User: The target is a CsgH-like domain-containing protein.

Target sequence: MEIMMAPTDAPAIHCNIEVVHQNGSVALRVRVVSASATSGDYTLEVQSRGPSGSSDVSQAGAFSGKPEVPIFVGLAGLIMTSGTRSVARLTVQTADARSCSAERVISEE

Starting binder: DDDRELARLFDELFPAIAAGDVERAREVAREMVRRFPEEIRARGLSEEDIYAFVNALAAGRPFDPGARFSQ

The predicted pose of the binder on its target:
Amino acid sequence: MEIMMAPTDAPAIHCNIEVVHQNGSVALRVRVVSASATSGDYTLEVQSRGPSGSSDVSQAGAFSGKPEVPIFVGLAGLIMTSGTRSVARLTVQTADARSCSAERVISEE
Amino acid sequence: DDDRELARLFDELFPAIAAGDVERAREVAREMVRRFPEEIRARGLSEEDIYAFVNALAAGRPFDPGARFSQ
Repeated sequence: MEIMMAPTDAPAIHCNIEVVHQNGSVALRVRVVSASATSGDYTLEVQSRGPSGSSDVSQAGAFSGKPEVPIFVGLAGLIMTSGTRSVARLTVQTADARSCSAERVISEE
Repeated sequence: DDDRELARLFDELFPAIAAGDVERAREVAREMVRRFPEEIRARGLSEEDIYAFVNALAAGRPFDPGARFSQ
């Protein structure tokens, strides 16, 4: 019994949808950080509703990363006009059966 | 080493976009793709995704990475 404490005992994975506003546009990026080396899959879905109607954007892919190094896997850019509301939903699942999810509501104010 | 530097460039990219500094955003994107292409791929991104993201936002257009495979 060599290791009394594993580095992965904590909730081992964190994911965020980061939002940056610039002059009527919105940039989104997905940040995933794991305490241990990891690999997995993500899905980023963005649903927008506004005066011109609705749209859906989806992105999915695989990723791998080193411990404690941020993994940026998803990128999206939205045009946000007055009255537009967007919801971004992120799901991450790792090969070692960990998961995290995130949701962000983006609206022009 | 290289993974940490790529992450630093990602952290430089978004503030440049937020500031509207398109030329800086493009310069950062070029560094990422030129110096760390294997690390970008290991993170599940393509080199095209990096360029398309910056160029779309610089042109005031949305960036939809899912559409590149469905169109």

Every structure here, and every gain, loss or tie, is computed rather than measured.

Does the binder swap R43Q damage binding relative to the parent sequence, meaning the best design so far?

Expert: It doesn't; predicted binding is stable. The starting binder has no reliable placement to compare with, but Q43, in helix 3, rests against target I71 and hydrogen-bonds to the target's F72 backbone. The parent sequence stays.

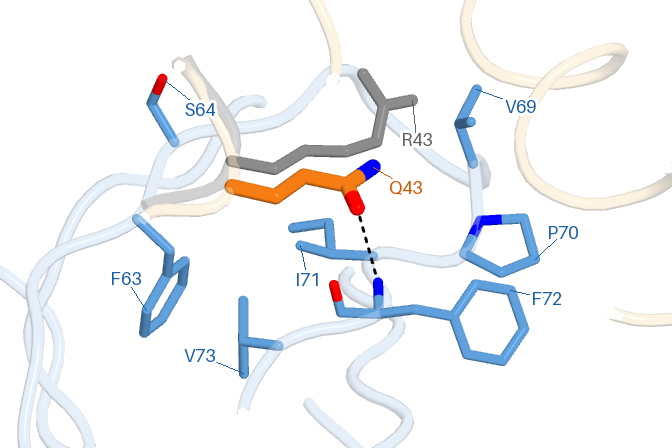
R43Q near target I71 and F72, with the old side chain gray, the new one orange and target residues blue. Only one of the repeated predictions is pictured each time, with dashes for its possible hydrogen bonds; the text follows the consensus of the predictions, so the two can differ.

User: How does A7Q/D11L compare with the parent sequence?

Expert: It falls short in predicted affinity and is dropped. Both swaps lie in helix 1, but neither design docks convincingly, so contacts cannot explain the decline.

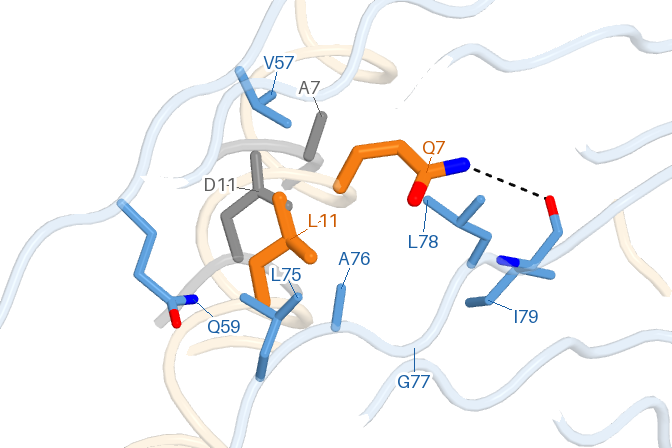
A7Q/D11L near target V57, Q59 and L75, with the old binder overlaid on the new pose.

User: Is A42Y/R43L an upgrade?

Expert: No, it is predicted to be a sideways move. An aromatic ring and a leucine in helix 3 leave the binder's placement uncertain, and neither is kept.

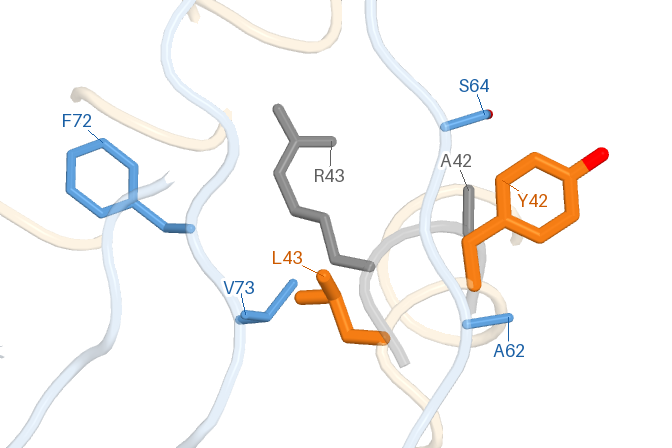
A42Y/R43L near target S64 and F72, with the old binder overlaid on the new pose.

User: With F14W/P65Q, should we expect the binder to improve?

Expert: Yes, improvement is expected, and both swaps carry forward. The binder now settles into a defined position. W14, in helix 1, lies across target strand residues V19, V20, A27, L28 and R29, while loop residue Q65 hydrogen-bonds to the backbone of target L75. Tryptophan offers a broader ring than phenylalanine, and glutamine has donors that proline lacks, so either could contribute.

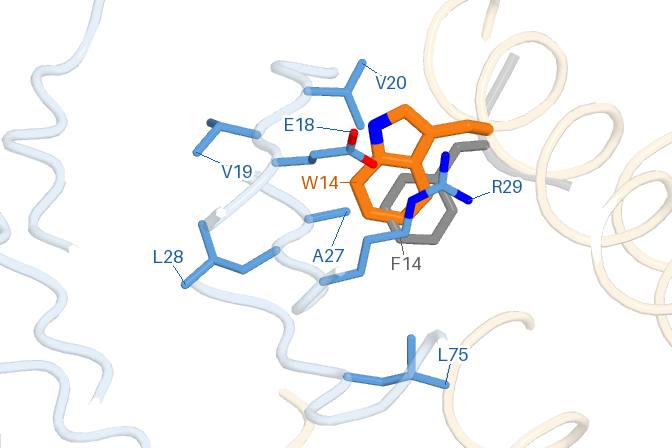
F14W with target V19, V20, A27, L28 and R29.

User: Assess whether R43Q/E48N damages binding.

Expert: It doesn't; predicted binding improves, and this variant becomes the parent sequence. Binder R43 only skims the target, whereas Q43 sits against target I71 and hydrogen-bonds to the F72 backbone. Position 48, in helix 4, makes no lasting contact either way. The amide plausibly suits this strand, but R43Q alone is neutral in the starting binder, so the gain may depend on the earlier swaps or on E48N.

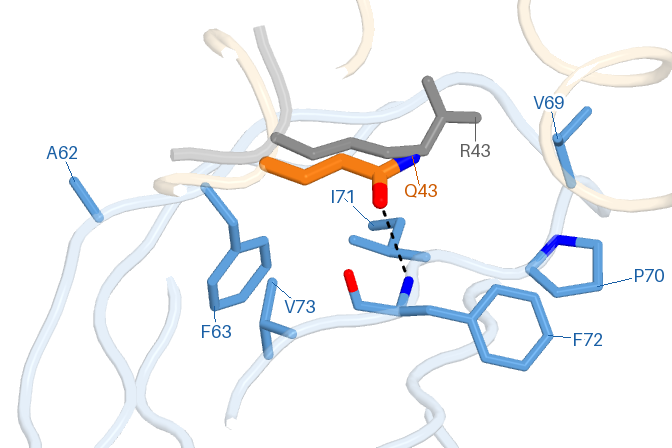
R43Q with target I71, F72 and V73.

User: Where does L57W/D64T stand against the parent sequence?

Expert: It comes out ahead in predicted affinity, and both swaps stay. In helix 4, L57 leans on target A27, while W57 only brushes target Q22 and S25. Loop residue T64 keeps the aspartate's contact with target V57 but loses its hydrogen bond to Q59. The benefit may be indirect: binder I17 and L45 now meet target V20 and V73 respectively, and the binder's A42 backbone hydrogen-bonds to target S64.

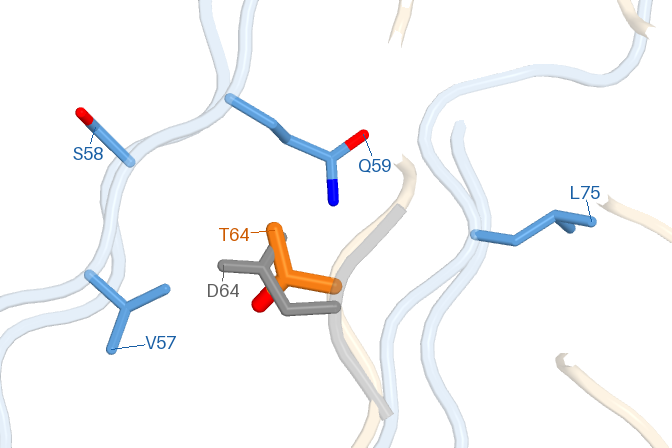
D64T with target V57 and Q59.

User: Is W14F/A18V an upgrade?

Expert: No, it is a large predicted downgrade and is discarded. F14 retains most of the tryptophan's contacts but misses target E18. Also in helix 1, V18 presses on target V20, which alanine only grazes, while binder I17 loses its hold there. The smaller ring or crowding by valine could be responsible.

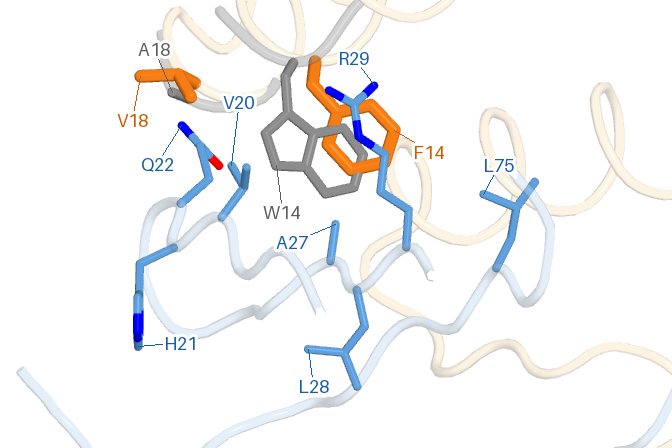
W14F/A18V with target V20, Q22, A27 and R29.

User: Should we expect a gain from R4K/F10V?

Expert: No, expect a steep decline, so the parent sequence stands. In helix 1, K4 meets target V69 more closely than arginine does. V10 touches target R29 and F72 but lacks the backbone hydrogen bond from F10 to R29. Binder Q65 also trades a backbone partner, target G74, for V73. Losing the ring beside target F72 is a plausible cause, though F10V is not isolated.

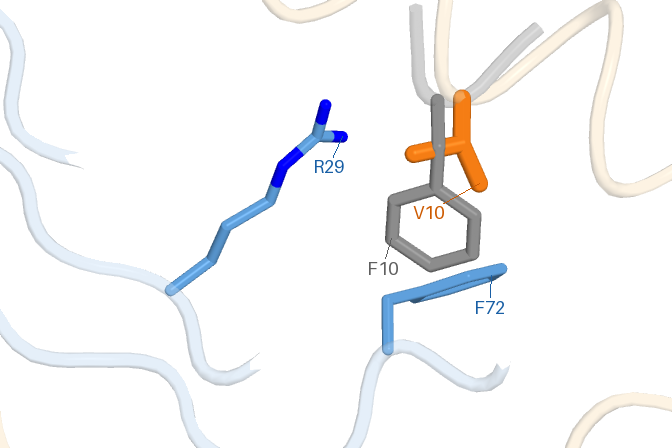
F10V with target R29 and F72.

User: Does W14F/Q65I harm binding?

Expert: It doesn't; computed binding holds steady, and the parent sequence remains. F14 loses target E18 but reaches L75. I65 replaces glutamine's hydrogen bonds to target Y42, G74 and L75 with packing against Q59, G74 and L75. Binder D1 gains a salt bridge to target K66 and binder W57 a hydrogen bond to target Q22, while binder A42 and L45 lose contacts. These changes may balance, and neither W14 nor Q65 appears indispensable.

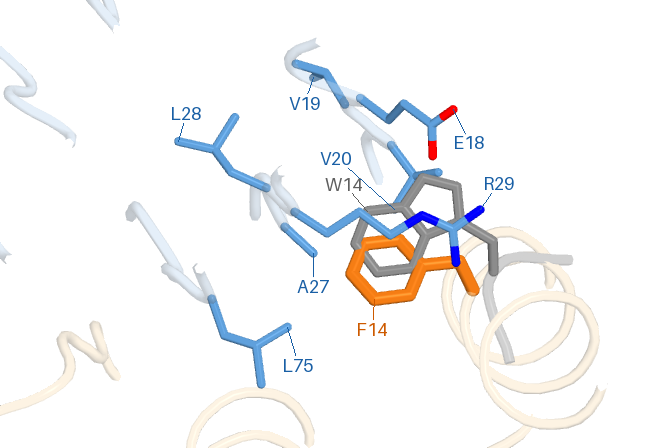
W14F with target E18, V20, R29 and L75.

User: How does R61K compare in affinity?

Expert: It is predicted to match the parent sequence closely and is not adopted. Either positive side chain in this loop only grazes target I79, so probably little is at stake.

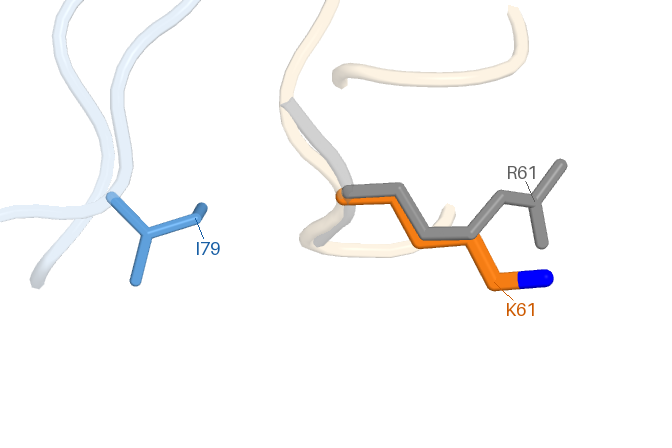
R61K with target I79.

User: Is A7G/Q65E a step up?

Expert: No, it is a large predicted step down and is set aside. G7 gives up alanine's packing on target P70 and may loosen helix 1. E65 merely brushes target Q59, losing the hydrogen bonds to Y42, G74 and L75, and binder L45 leaves target V73. Unlike glutamine, glutamate's side chain cannot donate to backbone carbonyls, and unlike isoleucine it offers little nonpolar surface. Either swap could be costly.

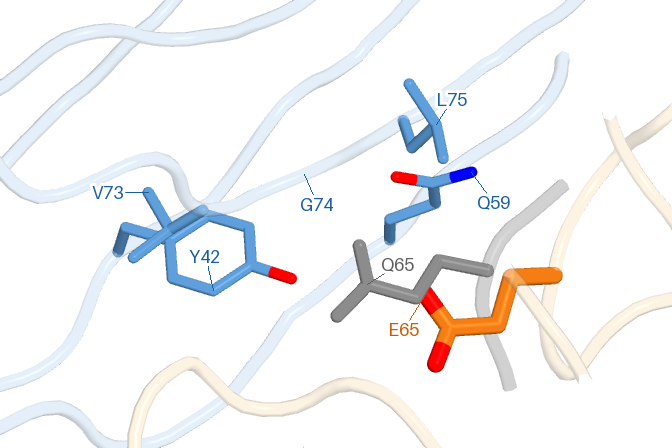
Q65E with target Y42, Q59, G74 and L75.

User: If we introduce G60M, should the binder improve?

Expert: No, a sharp decline is expected, so glycine stays. M60 fits against target S25, G77 and I79, where glycine makes little contact, but the binder shifts. Its P62 loses target I79, and its F63 loses both packing on target L75 and a backbone hydrogen bond with G77. The loop probably needs glycine's small size or flexibility to seat those neighbors.

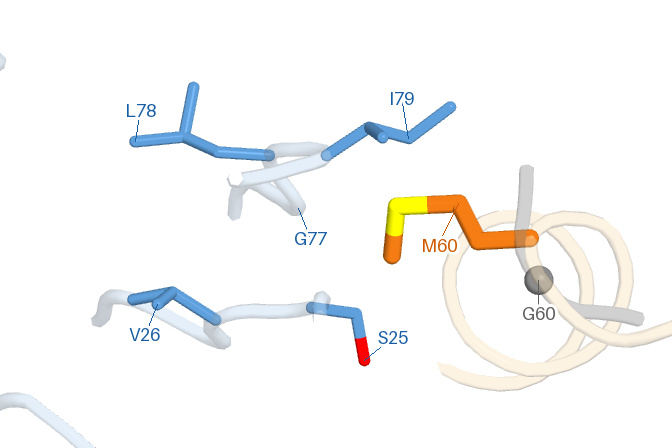
G60M with target S25, G77 and I79.

User: Assess whether Q71N weakens binding.

Expert: It doesn't; modelled binding is about the same. The binder's last residue has no persistent target contact with either amide, and the swap is not retained.

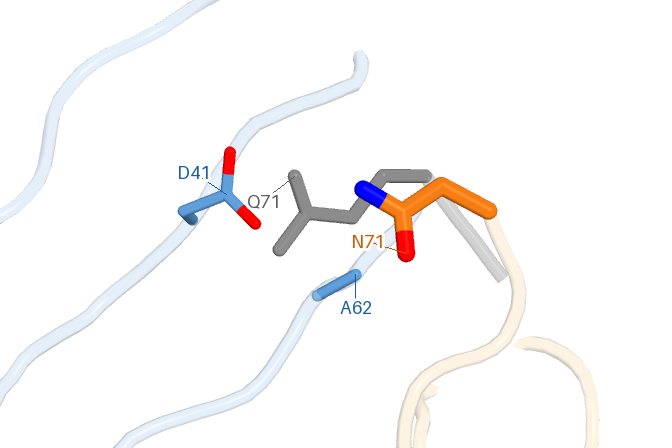
Q71N with target D41 and A62.

User: How does L13E fare against the parent sequence?

Expert: It outperforms it in predicted affinity and carries forward. L13, in helix 1, has no stable target contact, while E13 just reaches target R29. A negative charge near that arginine may help, but the contact is faint and binder I17 loses target V20, so the explanation is tentative.

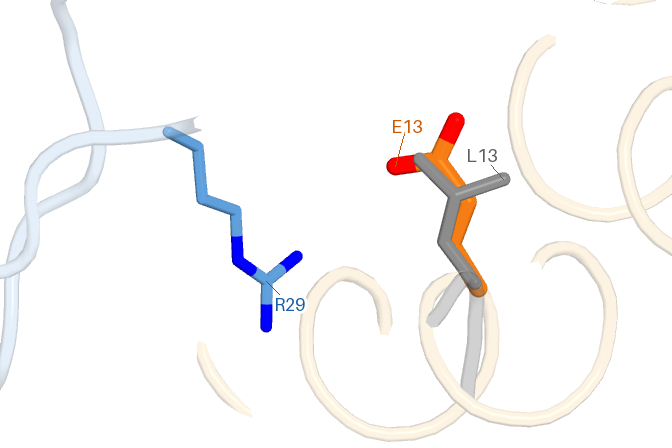
L13E with target R29.

User: Is F10Q/A67V an upgrade?

Expert: No, the prediction is a major downgrade, and both swaps are dropped. Q10 preserves the backbone hydrogen bond to target R29 and contact with F72, while loop position 67 remains peripheral. However, binder W14 loses target V19, and binder Q43 loses its hydrogen bonds to target S64 and F72. The F10 ring may help seat the wider interface, though A67V could share the blame.

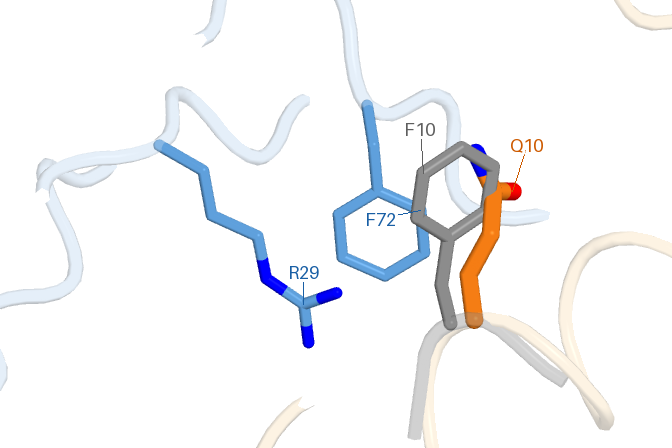
F10Q with target R29 and F72.

User: Should we expect improvement from D11W/Q65Y?

Expert: No, expect much weaker binding; the parent sequence stays. The variant has no dependable docking position. It removes the helix 1 aspartate that forms salt bridges with target R29 and R31, along with the glutamine that bonds to target Y42, G74 and L75. Either loss, or the added bulk, might explain this.

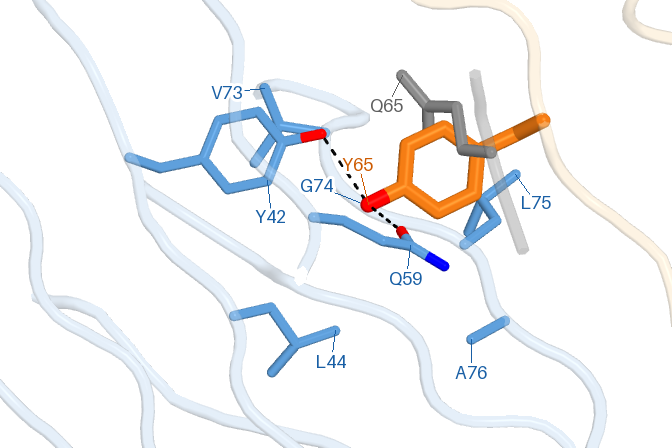
Q65Y with target Y42, Q59, G74 and L75.

User: Does I50V/G66E damage binding?

Expert: It doesn't; predicted binding improves, making this the parent sequence. V50, in helix 4, lightly touches target L75, where isoleucine has no steady contact, and loop position 66 stays disengaged. Elsewhere, binder E13 forms a salt bridge with target R29, I17 regains target V20, and the A18 backbone hydrogen-bonds to target Q22. Binder P62 and T64 lose packing. Helix 1 may sit better, though the swapped residues' own contacts do not show why.

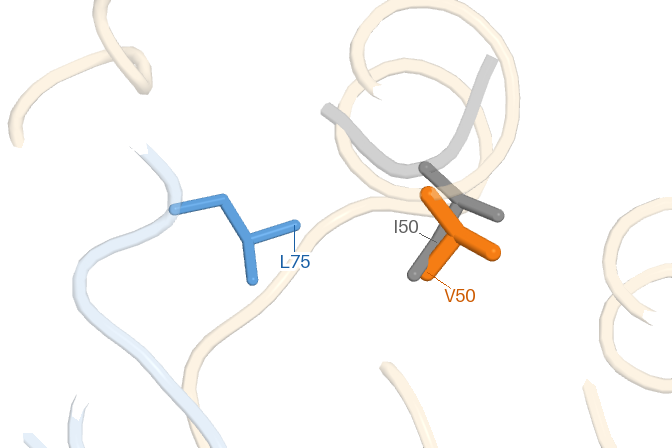
I50V with target L75.

User: How does D3E/W14F compare?

Expert: It falls far short in predicted affinity and is rejected. In the parent sequence, D3 in helix 1 forms a salt bridge with target K66, and W14 spans target E18 to V20 and A27 to R29. The variant cannot be placed reliably. Both swaps preserve chemical character, suggesting that size or reach matters, but their effects cannot be separated.

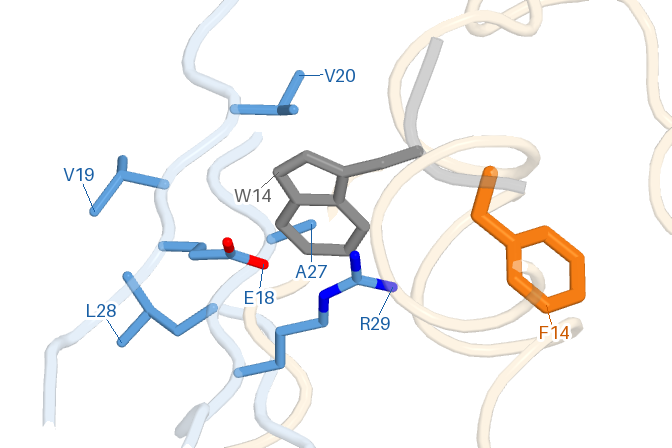
W14F near target V20, A27 and R29, with the variant overlaid on the earlier design's pose.

User: Is A18H/V50W an upgrade?

Expert: No, it is a severe predicted downgrade and is not kept. Binder A18 nestles against target V20 with its backbone bonded to Q22, and binder V50 skims target L75. With the larger rings, no clear binding position emerges, possibly because one or both lack room.

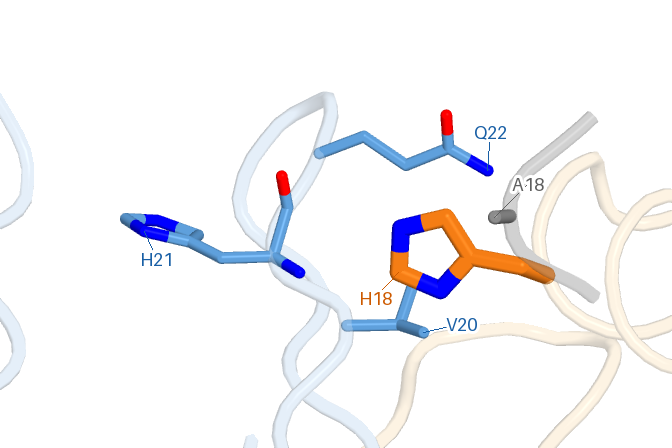
A18H near target V20, H21 and Q22, with the variant overlaid on the earlier design's pose.

User: Which design is best overall?

Expert: The one carrying L13E/F14W/R43Q/E48N/I50V/L57W/D64T/P65Q/G66E. It is predicted to bind far better than the start, with a confidently modelled interface.

Final binder: DDDRELARLFDEEWPAIAAGDVERAREVAREMVRRFPEEIRAQGLSENDVYAFVNAWAAGRPFTQEARFSQ

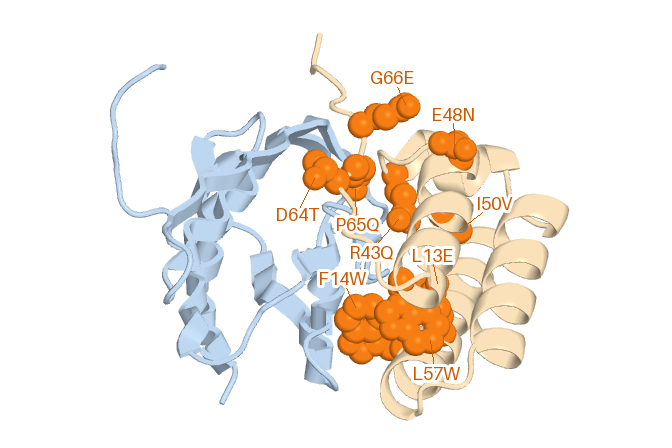
The final complex, with the target pale blue, the binder pale orange and side chains that differ from the start as orange spheres.

User: What does this target want from a binder?

Expert: The predictions favor nonpolar cover for its strands. Binder F10 lies against target F72, W14 spans the patch around target V20 and A27, and I17 and a small A18 also meet target V20. Binder L45, F53 and F63 gather around target L75. Tryptophan looks the safer choice at 14, although phenylalanine is tolerated alongside Q65I.

They also favor acidic side chains facing the target's positive charges: binder D3 at target K66, D11 at target R29 and R31, and E13 at target R29. Exposed target backbone suits glutamine at binder positions 43 and 65, while the backbones of binder Q43, F63, Q65 and R68 pair with target S64, G77, L75 and A62 respectively.

The clearest thing to avoid is bulk at binder G60, where methionine alone sharply lowers predicted binding despite making new contacts. With less certainty, because the swaps come in pairs, the predictions disfavor losing the F10 ring or the D11 charge, enlarging A18 or putting tryptophan at 50, and placing glycine at 7 or glutamate or tyrosine at 65.